User: Which surface of the target does this minibinder cover?

Advisor: The target is a gammaproteobacterial arsenate reductase. The binder lays two helices across a helical patch near its C-terminus, where nonpolar side chains lie beside charged ones. Structures and outcomes here are all computed, so each verdict reflects a prediction rather than an experiment.

User: Here is the target: MHDSVQKKPRDRWTLLVLCTGNSARSIMAEAIFNSVGSRHFNAYSAGSRPTGQVNPHALNQITSRGIPLLNYRSKNWLEFSRAGAPELDLLLTVCDGAAAEPCPAFYGDYEHIHWGLPDPAAAADGQKRAAFSDCFDILKSRVQTLAALPLAGYSRAEVARAMRAFAGQTETMQ

And the starting binder: NKYKGFSSSERARVLRILDKRIAILMRALSELIKAGRSPETEKLGNEVIDMILAIEELEKEFE

The two are predicted to dock like this:
């Protein structure tokens, strides 16, 4: 049955997750997309003003959920504008700060999705573990739901629309 | 095109309403996954797929 008539091969969608610091939300999202969502996504993360260190609470969430610690790194989004950077299919901003900043040109013909999430690192010290757990659960739930769809059969625009459906949960009028 | 009587704002409103529908269905799908209800998850997932495809086609007709 090895039919040649089909869309792009079963390659994963290349996704870059952005947040200002690339230390908390975007790191957890990268880990979740590359584990729960690994059938469909190959995810990276970066920041406009990286802190240089991955937040220990984010690492704790990743390990406590049984996800292997890979070489997660807080890194500048300009790494994805340099020669040899991967071509993107999707660009996901997870904080309002990164969505508001002028972003450099990245490679690829990509769709932009915004999932504005509260900053778990802004929680009071006694509340940070819970805030990181809540953020992780939101991201995991969204990725699990996406993974239940046959994303390989979708176009890039259709994948983006499915992802944007989670942003539509905000009732704020602008 | 058969939607030429719609203003730009009317077209945007229709798409916004339909996208809110998808958000409701995706939330319901998330709850079915958490509950481990595999047959209902598959059926609802197919309905989500069908709706996304229909909206993409409608959006092209609005252009």
């Amino acid at each position: 049955m090895h039919d040649s008539v089909q869309k792009k091969p079963r390659d994963r969608w290349t996704l870059l997750v952005l947040c200002t610091g690339n230390s908390a939300r975007s790191i957890m999202a990268e880990a979740i997309f590359n584990s729960v969502g690994s059938r469909h996504f190959n995810a990276y993360s970066a920041g406009s003003r990286p802190t240089g260190q991955v937040n220990p609470h984010a690492l704790n969430q990743i390990t406590s959920r049984g996800i292997p610690l890979l070489n997660y790194r807080s890194k500048n989004w300009l790494e994805f504008s340099r020669a040899g950077a991967p071509e993107l299919d999707l660009l996901l901003t997870v904080c309002d700060g990164a969505a508001a900043e002028p972003c450099p040109a990245f490679y690829g013909d990509y769709e932009h999705i915004h999932w504005g999430l509260p900053d778990p690192a802004a929680a009071a010290d006694g509340q940070k573990r819970a805030a990181f757990s809540d953020c992780f659960d939101i991201l995991k739930s969204r990725v699990q739901t996406l993974a239940a769809l046959p994303l390989a059969g979708y176009s890039r625009a259709e994948v983006a629309r499915a992802m944007r459906a989670f942003a539509g949960q905000t009732e704020t009028m602008q | 095109n058969k939607y030429k009587g719609f203003s730009s704002s009317e077209r945007a409103r229709v798409l916004r309403i339909l996208d809110k529908r998808i958000a409701i269905l995706m939330r319901a799908l998330s709850e079915l996954i958490k509950a481990g209800r595999s047959p209902e998850t598959e059926k609802l997932g197919n309905e989500v797929i069908d709706m996304i495809l229909a909206i993409e086609e409608l959006e092209k007709e609005f252009e």

What does the binder mutation Ile33Ala do?

Advisor: It is predicted to be neutral. Ile33, in the first helix, rests against the target's Thr145 and Ala148. Alanine loses that contact, but binder Leu29 gains Ala148 and Ser30 gains Thr145, perhaps compensating. The starting design remains the incumbent, the best so far.

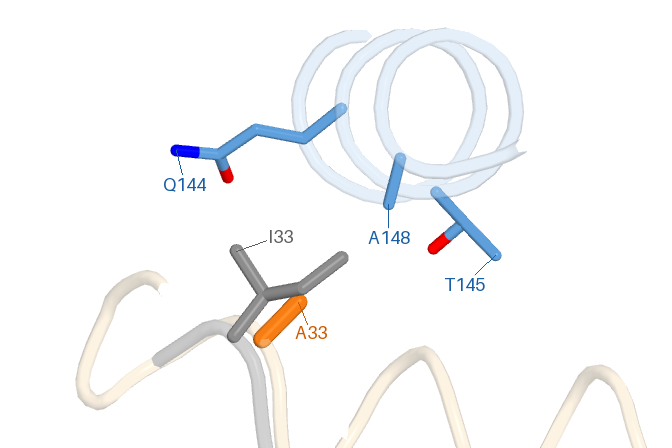
Ile33Ala near target Gln144, Thr145 and Ala148, with the old side chain gray, the new one orange and target residues blue. In every panel, a dashed line is a polar contact in that particular model; a bond that most other predictions lack is treated as absent in the text.

User: What about Val48Tyr with Ile55Gln?

Advisor: The modelled interaction gets much weaker. In the incumbent's second helix, Val48 meets target Leu149 and Ile55 lies along target Arg161. The variant has no reliable placement, so either added bulk or added polarity could be responsible.

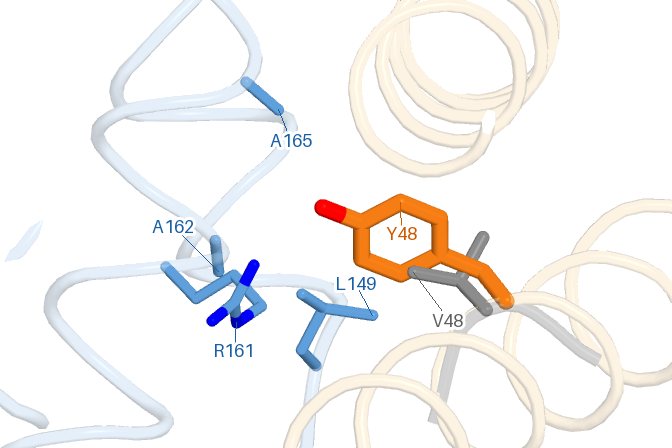
Val48Tyr overlaid on the earlier pose, near target Leu149, Arg161, Ala162 and Ala165.

User: And Ile52Met with Glu56Asp?

Advisor: That pair comes out behind in the prediction. Ile52 sits against target Glu158, Arg161 and Ala162, while Glu56 forms a salt bridge to Arg161. Methionine is more flexible and aspartate has less reach, but the variant's pose is too uncertain to show which matters.

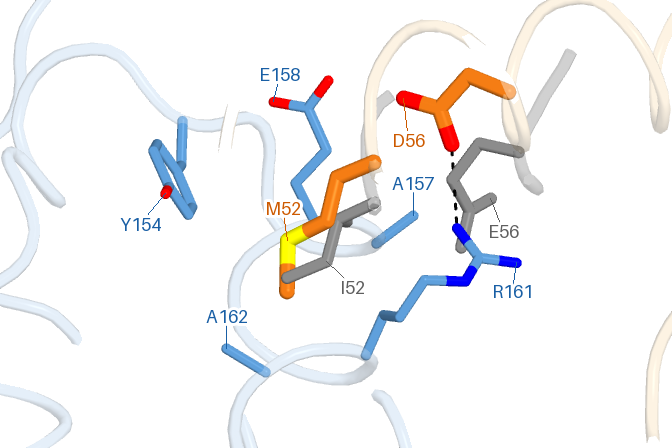
Ile52Met and Glu56Asp near target Tyr154, Glu158, Arg161 and Ala162.

User: How does Leu32Ala fare?

Advisor: It is predicted to strengthen binding, and joins the incumbent. Neither residue at this first-helix position makes steady contact with the target, so the contacts leave the gain unexplained.

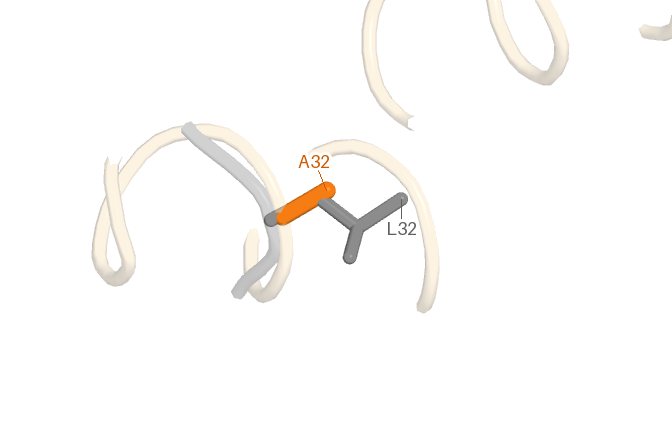
Leu32Ala, with no target residue close enough to draw.

User: What happens with Asp19Ala and Leu29Tyr?

Advisor: Together they are predicted to be strongly deleterious. In the incumbent's first helix, Asp19 pairs with target Arg161 and Leu29 touches target Thr145. Removing the charge or inserting a large ring might each hurt, though no dependable pose emerges.

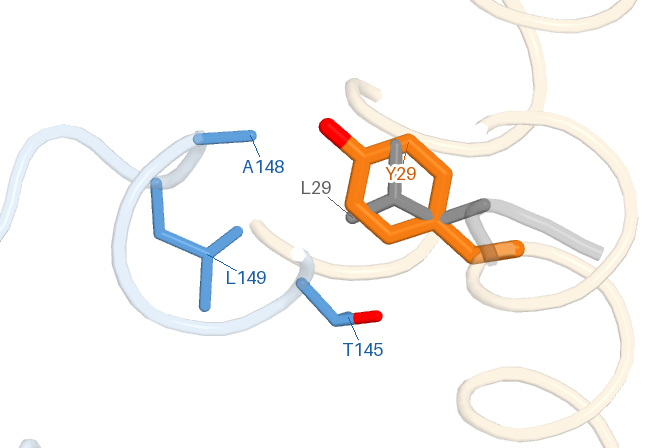
Leu29Tyr near target Thr145, Ala148 and Leu149.

User: And Arg27Ser with Leu29His?

Advisor: This variant falls far behind in the prediction. Arg27 only grazes target Gln169, whereas Leu29 leans on Thr145, and the new pose is uncertain. Both variants with a ring at position 29 fare poorly, hinting that leucine fits better, but each carries another mutation.

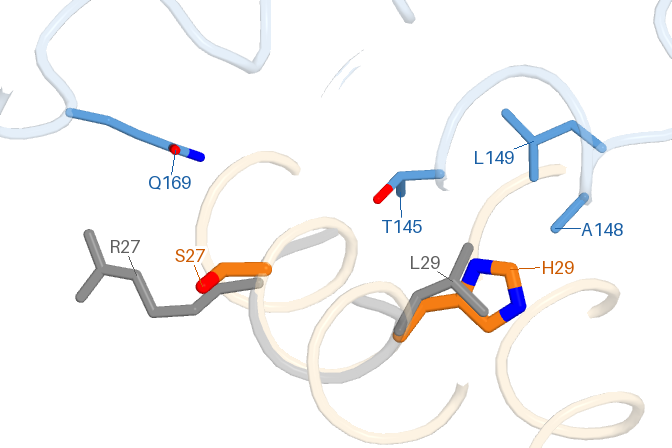
Leu29His and Arg27Ser overlaid on the earlier pose, near target Thr145, Ala148, Leu149 and Gln169.

User: What do Gly45Ala and Glu56Arg do?

Advisor: The modelled interaction gets much stronger, and both enter the incumbent. Glu56 bridges to target Arg161 but also lies against the like-charged Glu158. Arginine forms a salt bridge with Glu158 instead, plausibly turning repulsion into attraction. Binder Ile52 also trades target Ala162 for Tyr154.

Gly45 skims target Leu149, and alanine lightly touches Ala148 too. Alanine generally stabilizes helices better than glycine, so either mutation may contribute.

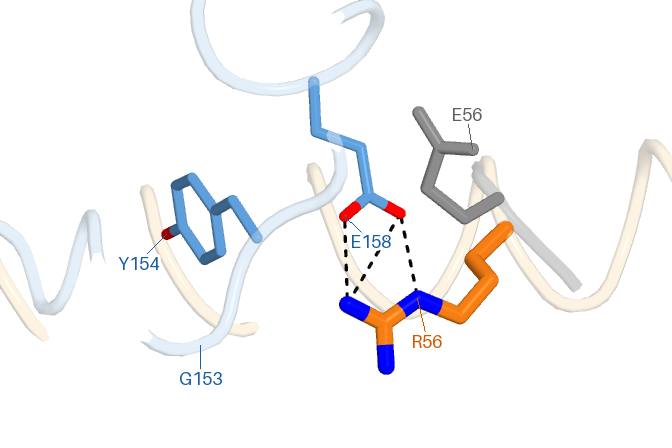
Glu56Arg near target Gly153, Tyr154 and Glu158, with the old binder overlaid on the new pose.

User: What about Ile33Val on this incumbent?

Advisor: It is predicted to weaken binding. Ile33 now contacts target Gln144 and Thr145, and valine keeps only Gln144. Binder Ile22 also loses target Arg161. Since the even smaller alanine is neutral in the starting design, size alone cannot explain this; the response of neighboring residues may matter.

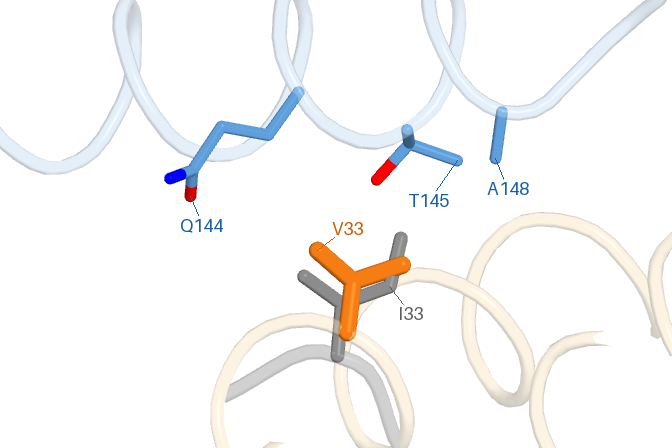
Ile33Val near target Gln144, Thr145 and Ala148.

User: And Ile49Thr with Glu59Leu?

Advisor: They come out far behind in the prediction. Ile49's contact with target Pro150 and Glu59's salt bridge to Arg161 both disappear. The binder adopts a different pose, with Thr49 against target Arg82 and Leu59 making no steady contact. Either loss could unsettle the second helix.

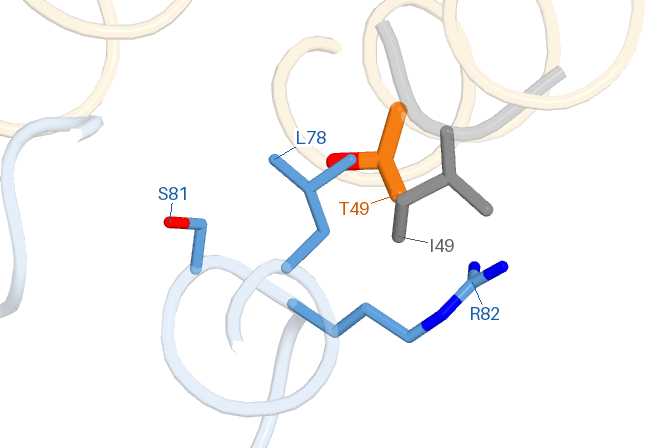
Ile49Thr near target Leu78, Ser81 and Arg82, with the old binder overlaid on the new pose.

User: How do Ser30Ala and Arg56Lys fare?

Advisor: The pair is predicted to be deleterious. Alanine still touches target Thr145 but cannot make serine's hydrogen bond to Ser141, while lysine retains the salt bridge to target Glu158. Binder Ile33 loses Gln144, and Ile52 regains Ala162. The missing hydrogen bond is a plausible cause, though the mutations are not separated.

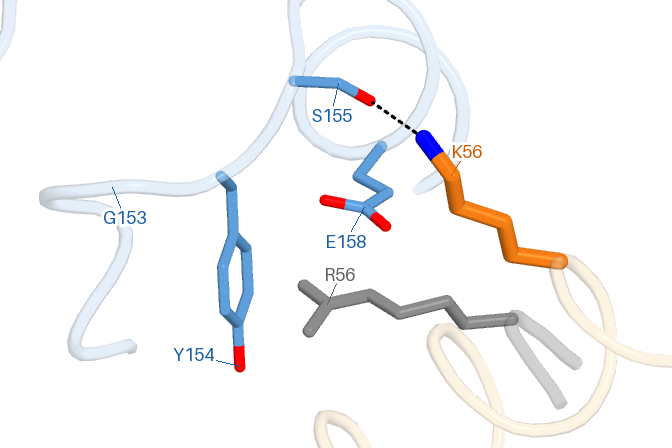
Arg56Lys near target Gly153, Tyr154, Ser155 and Glu158.

User: What does Glu61Leu do?

Advisor: Predicted binding is essentially unchanged, so the incumbent stays. Near the binder's C-terminus, neither side chain steadily engages the target, which probably explains the indifference.

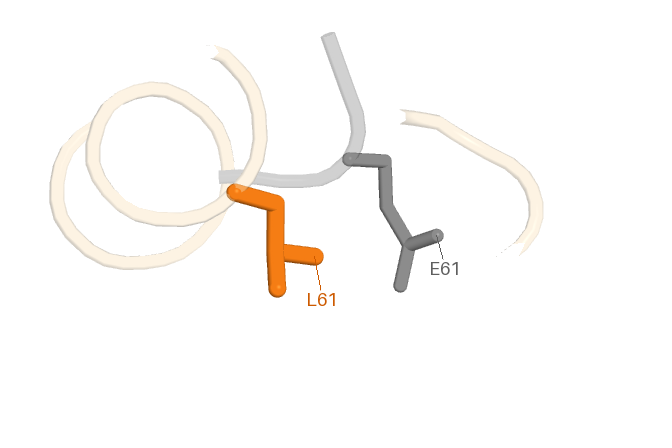
Glu61Leu, with no target residue within drawing range.

User: And Met26Tyr?

Advisor: It is predicted to weaken binding sharply. Met26, in the first helix, nestles among target Thr145, Leu149, Ala165 and Phe166. Tyrosine adds Ala162 and a hydrogen bond to Tyr154, but loses Thr145 and Phe166. Flexible methionine seems to fit this largely nonpolar spot better than a rigid ring does.

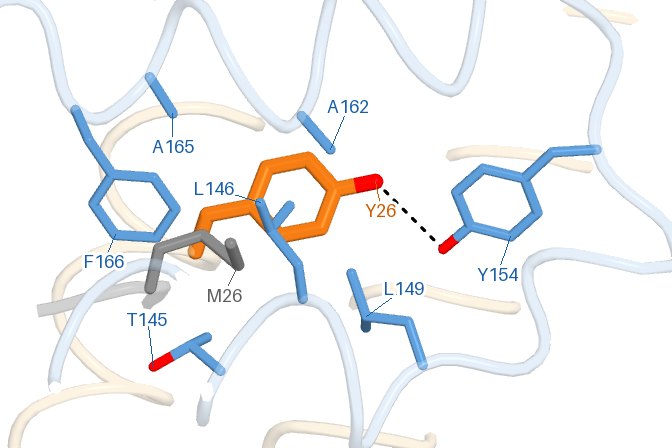
Met26Tyr among target Thr145, Leu149, Tyr154, Ala162, Ala165 and Phe166.

User: What about Leu15Glu with Ile22Tyr?

Advisor: The modelled interaction becomes far weaker. In the incumbent's first helix, Leu15 brushes target Arg161 and Ile22 rests on it. The variant cannot be placed with confidence, so crowding by tyrosine or a cost from the added charge is only conjecture.

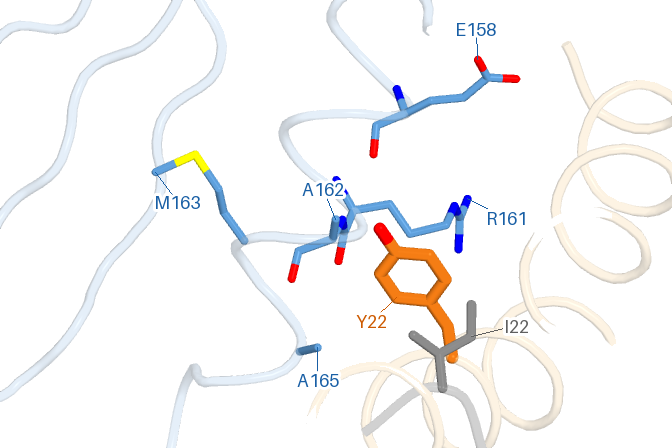
Ile22Tyr overlaid on the earlier pose, near target Glu158, Arg161, Ala162 and Ala165.

User: How does Lys34Asn do?

Advisor: It comes out level in the prediction and is not kept. Lysine grazes target Ser141, and asparagine grazes both Ser141 and Gln144. Such glancing contacts from the first helix apparently contribute little.

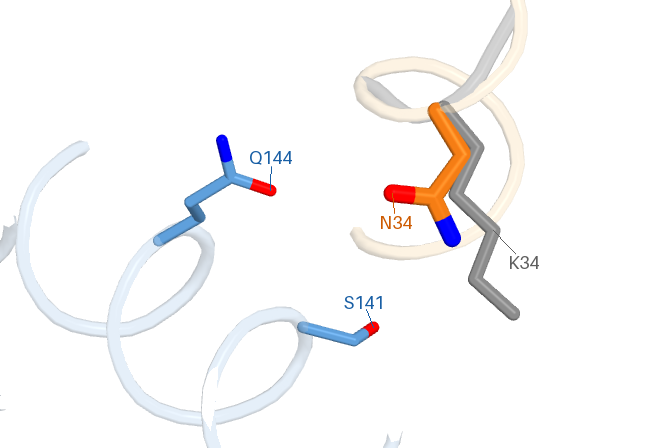
Lys34Asn near target Ser141 and Gln144.

User: And Ile55Asn?

Advisor: This mutation is predicted to be strongly deleterious. Asparagine keeps isoleucine's contact with target Arg161 and even adds a hydrogen bond. Nonpolar cover for the arginine's long stem may be worth more, and asparagine is also a poor helix former. The earlier variant containing Ile55Gln is consistent with a nonpolar preference.

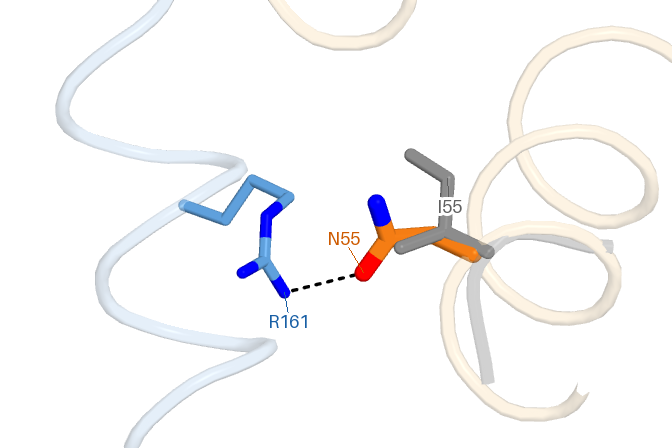
Ile55Asn beside target Arg161.

User: What happens with Val48Tyr and Ile49Leu?

Advisor: They are predicted to weaken binding greatly. Tyrosine keeps valine's contact with target Leu149 and adds Tyr154 and Ala162, but Leu49 loses Pro150 and only skims Tyr154. Binder Ala23 loses Ala165, while Arg56 gains a hydrogen bond to the target's Gly153 backbone. The ring may shift the binder, although neither variant containing Val48Tyr isolates it.

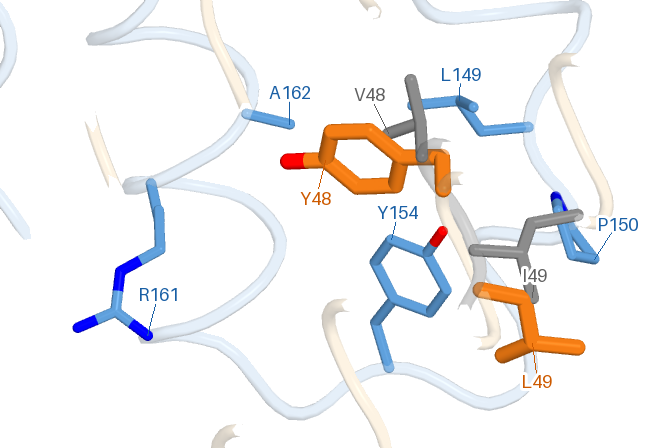
Val48Tyr and Ile49Leu near target Leu149, Pro150, Tyr154, Arg161 and Ala162.

User: Which design is best overall?

Advisor: The incumbent carrying Leu32Ala, Gly45Ala and Glu56Arg comes out far ahead of the start in the prediction, with a confidently modelled interface.

Its sequence is: NKYKGFSSSERARVLRILDKRIAILMRALSEAIKAGRSPETEKLANEVIDMILAIRELEKEFE

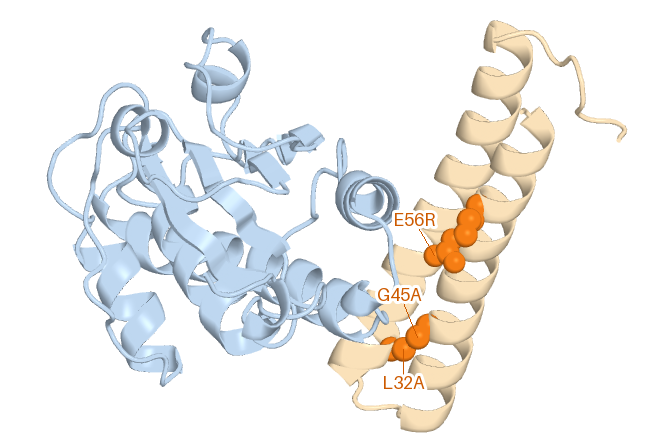
The final complex, with the target pale blue, the binder pale orange and side chains that differ from the start as orange spheres.

User: What does this target want from a binder?

Advisor: The predictions favor flexible, nonpolar Met26 against target Leu149 and Phe166, and nonpolar Ile55 along target Arg161. Mostly from paired mutations, they also favor aliphatic residues at binder positions 22, 29, 48, 49 and 52. Ile33 is preferred to valine, and alanine suits position 32 and possibly 45.

Around that core, the best design offers Asp19 and Glu59 to target Arg161, Arg56 to target Glu158, and Ser30's hydroxyl to target Ser141. Binder positions 34 and 61 appear tolerant.

The predictions argue against tyrosine at 26 and polar amides at 55, and more tentatively against rings at 22, 29 or 48 and negative charge at 56. An added hydrogen bond does not appear to compensate for losing a good nonpolar fit.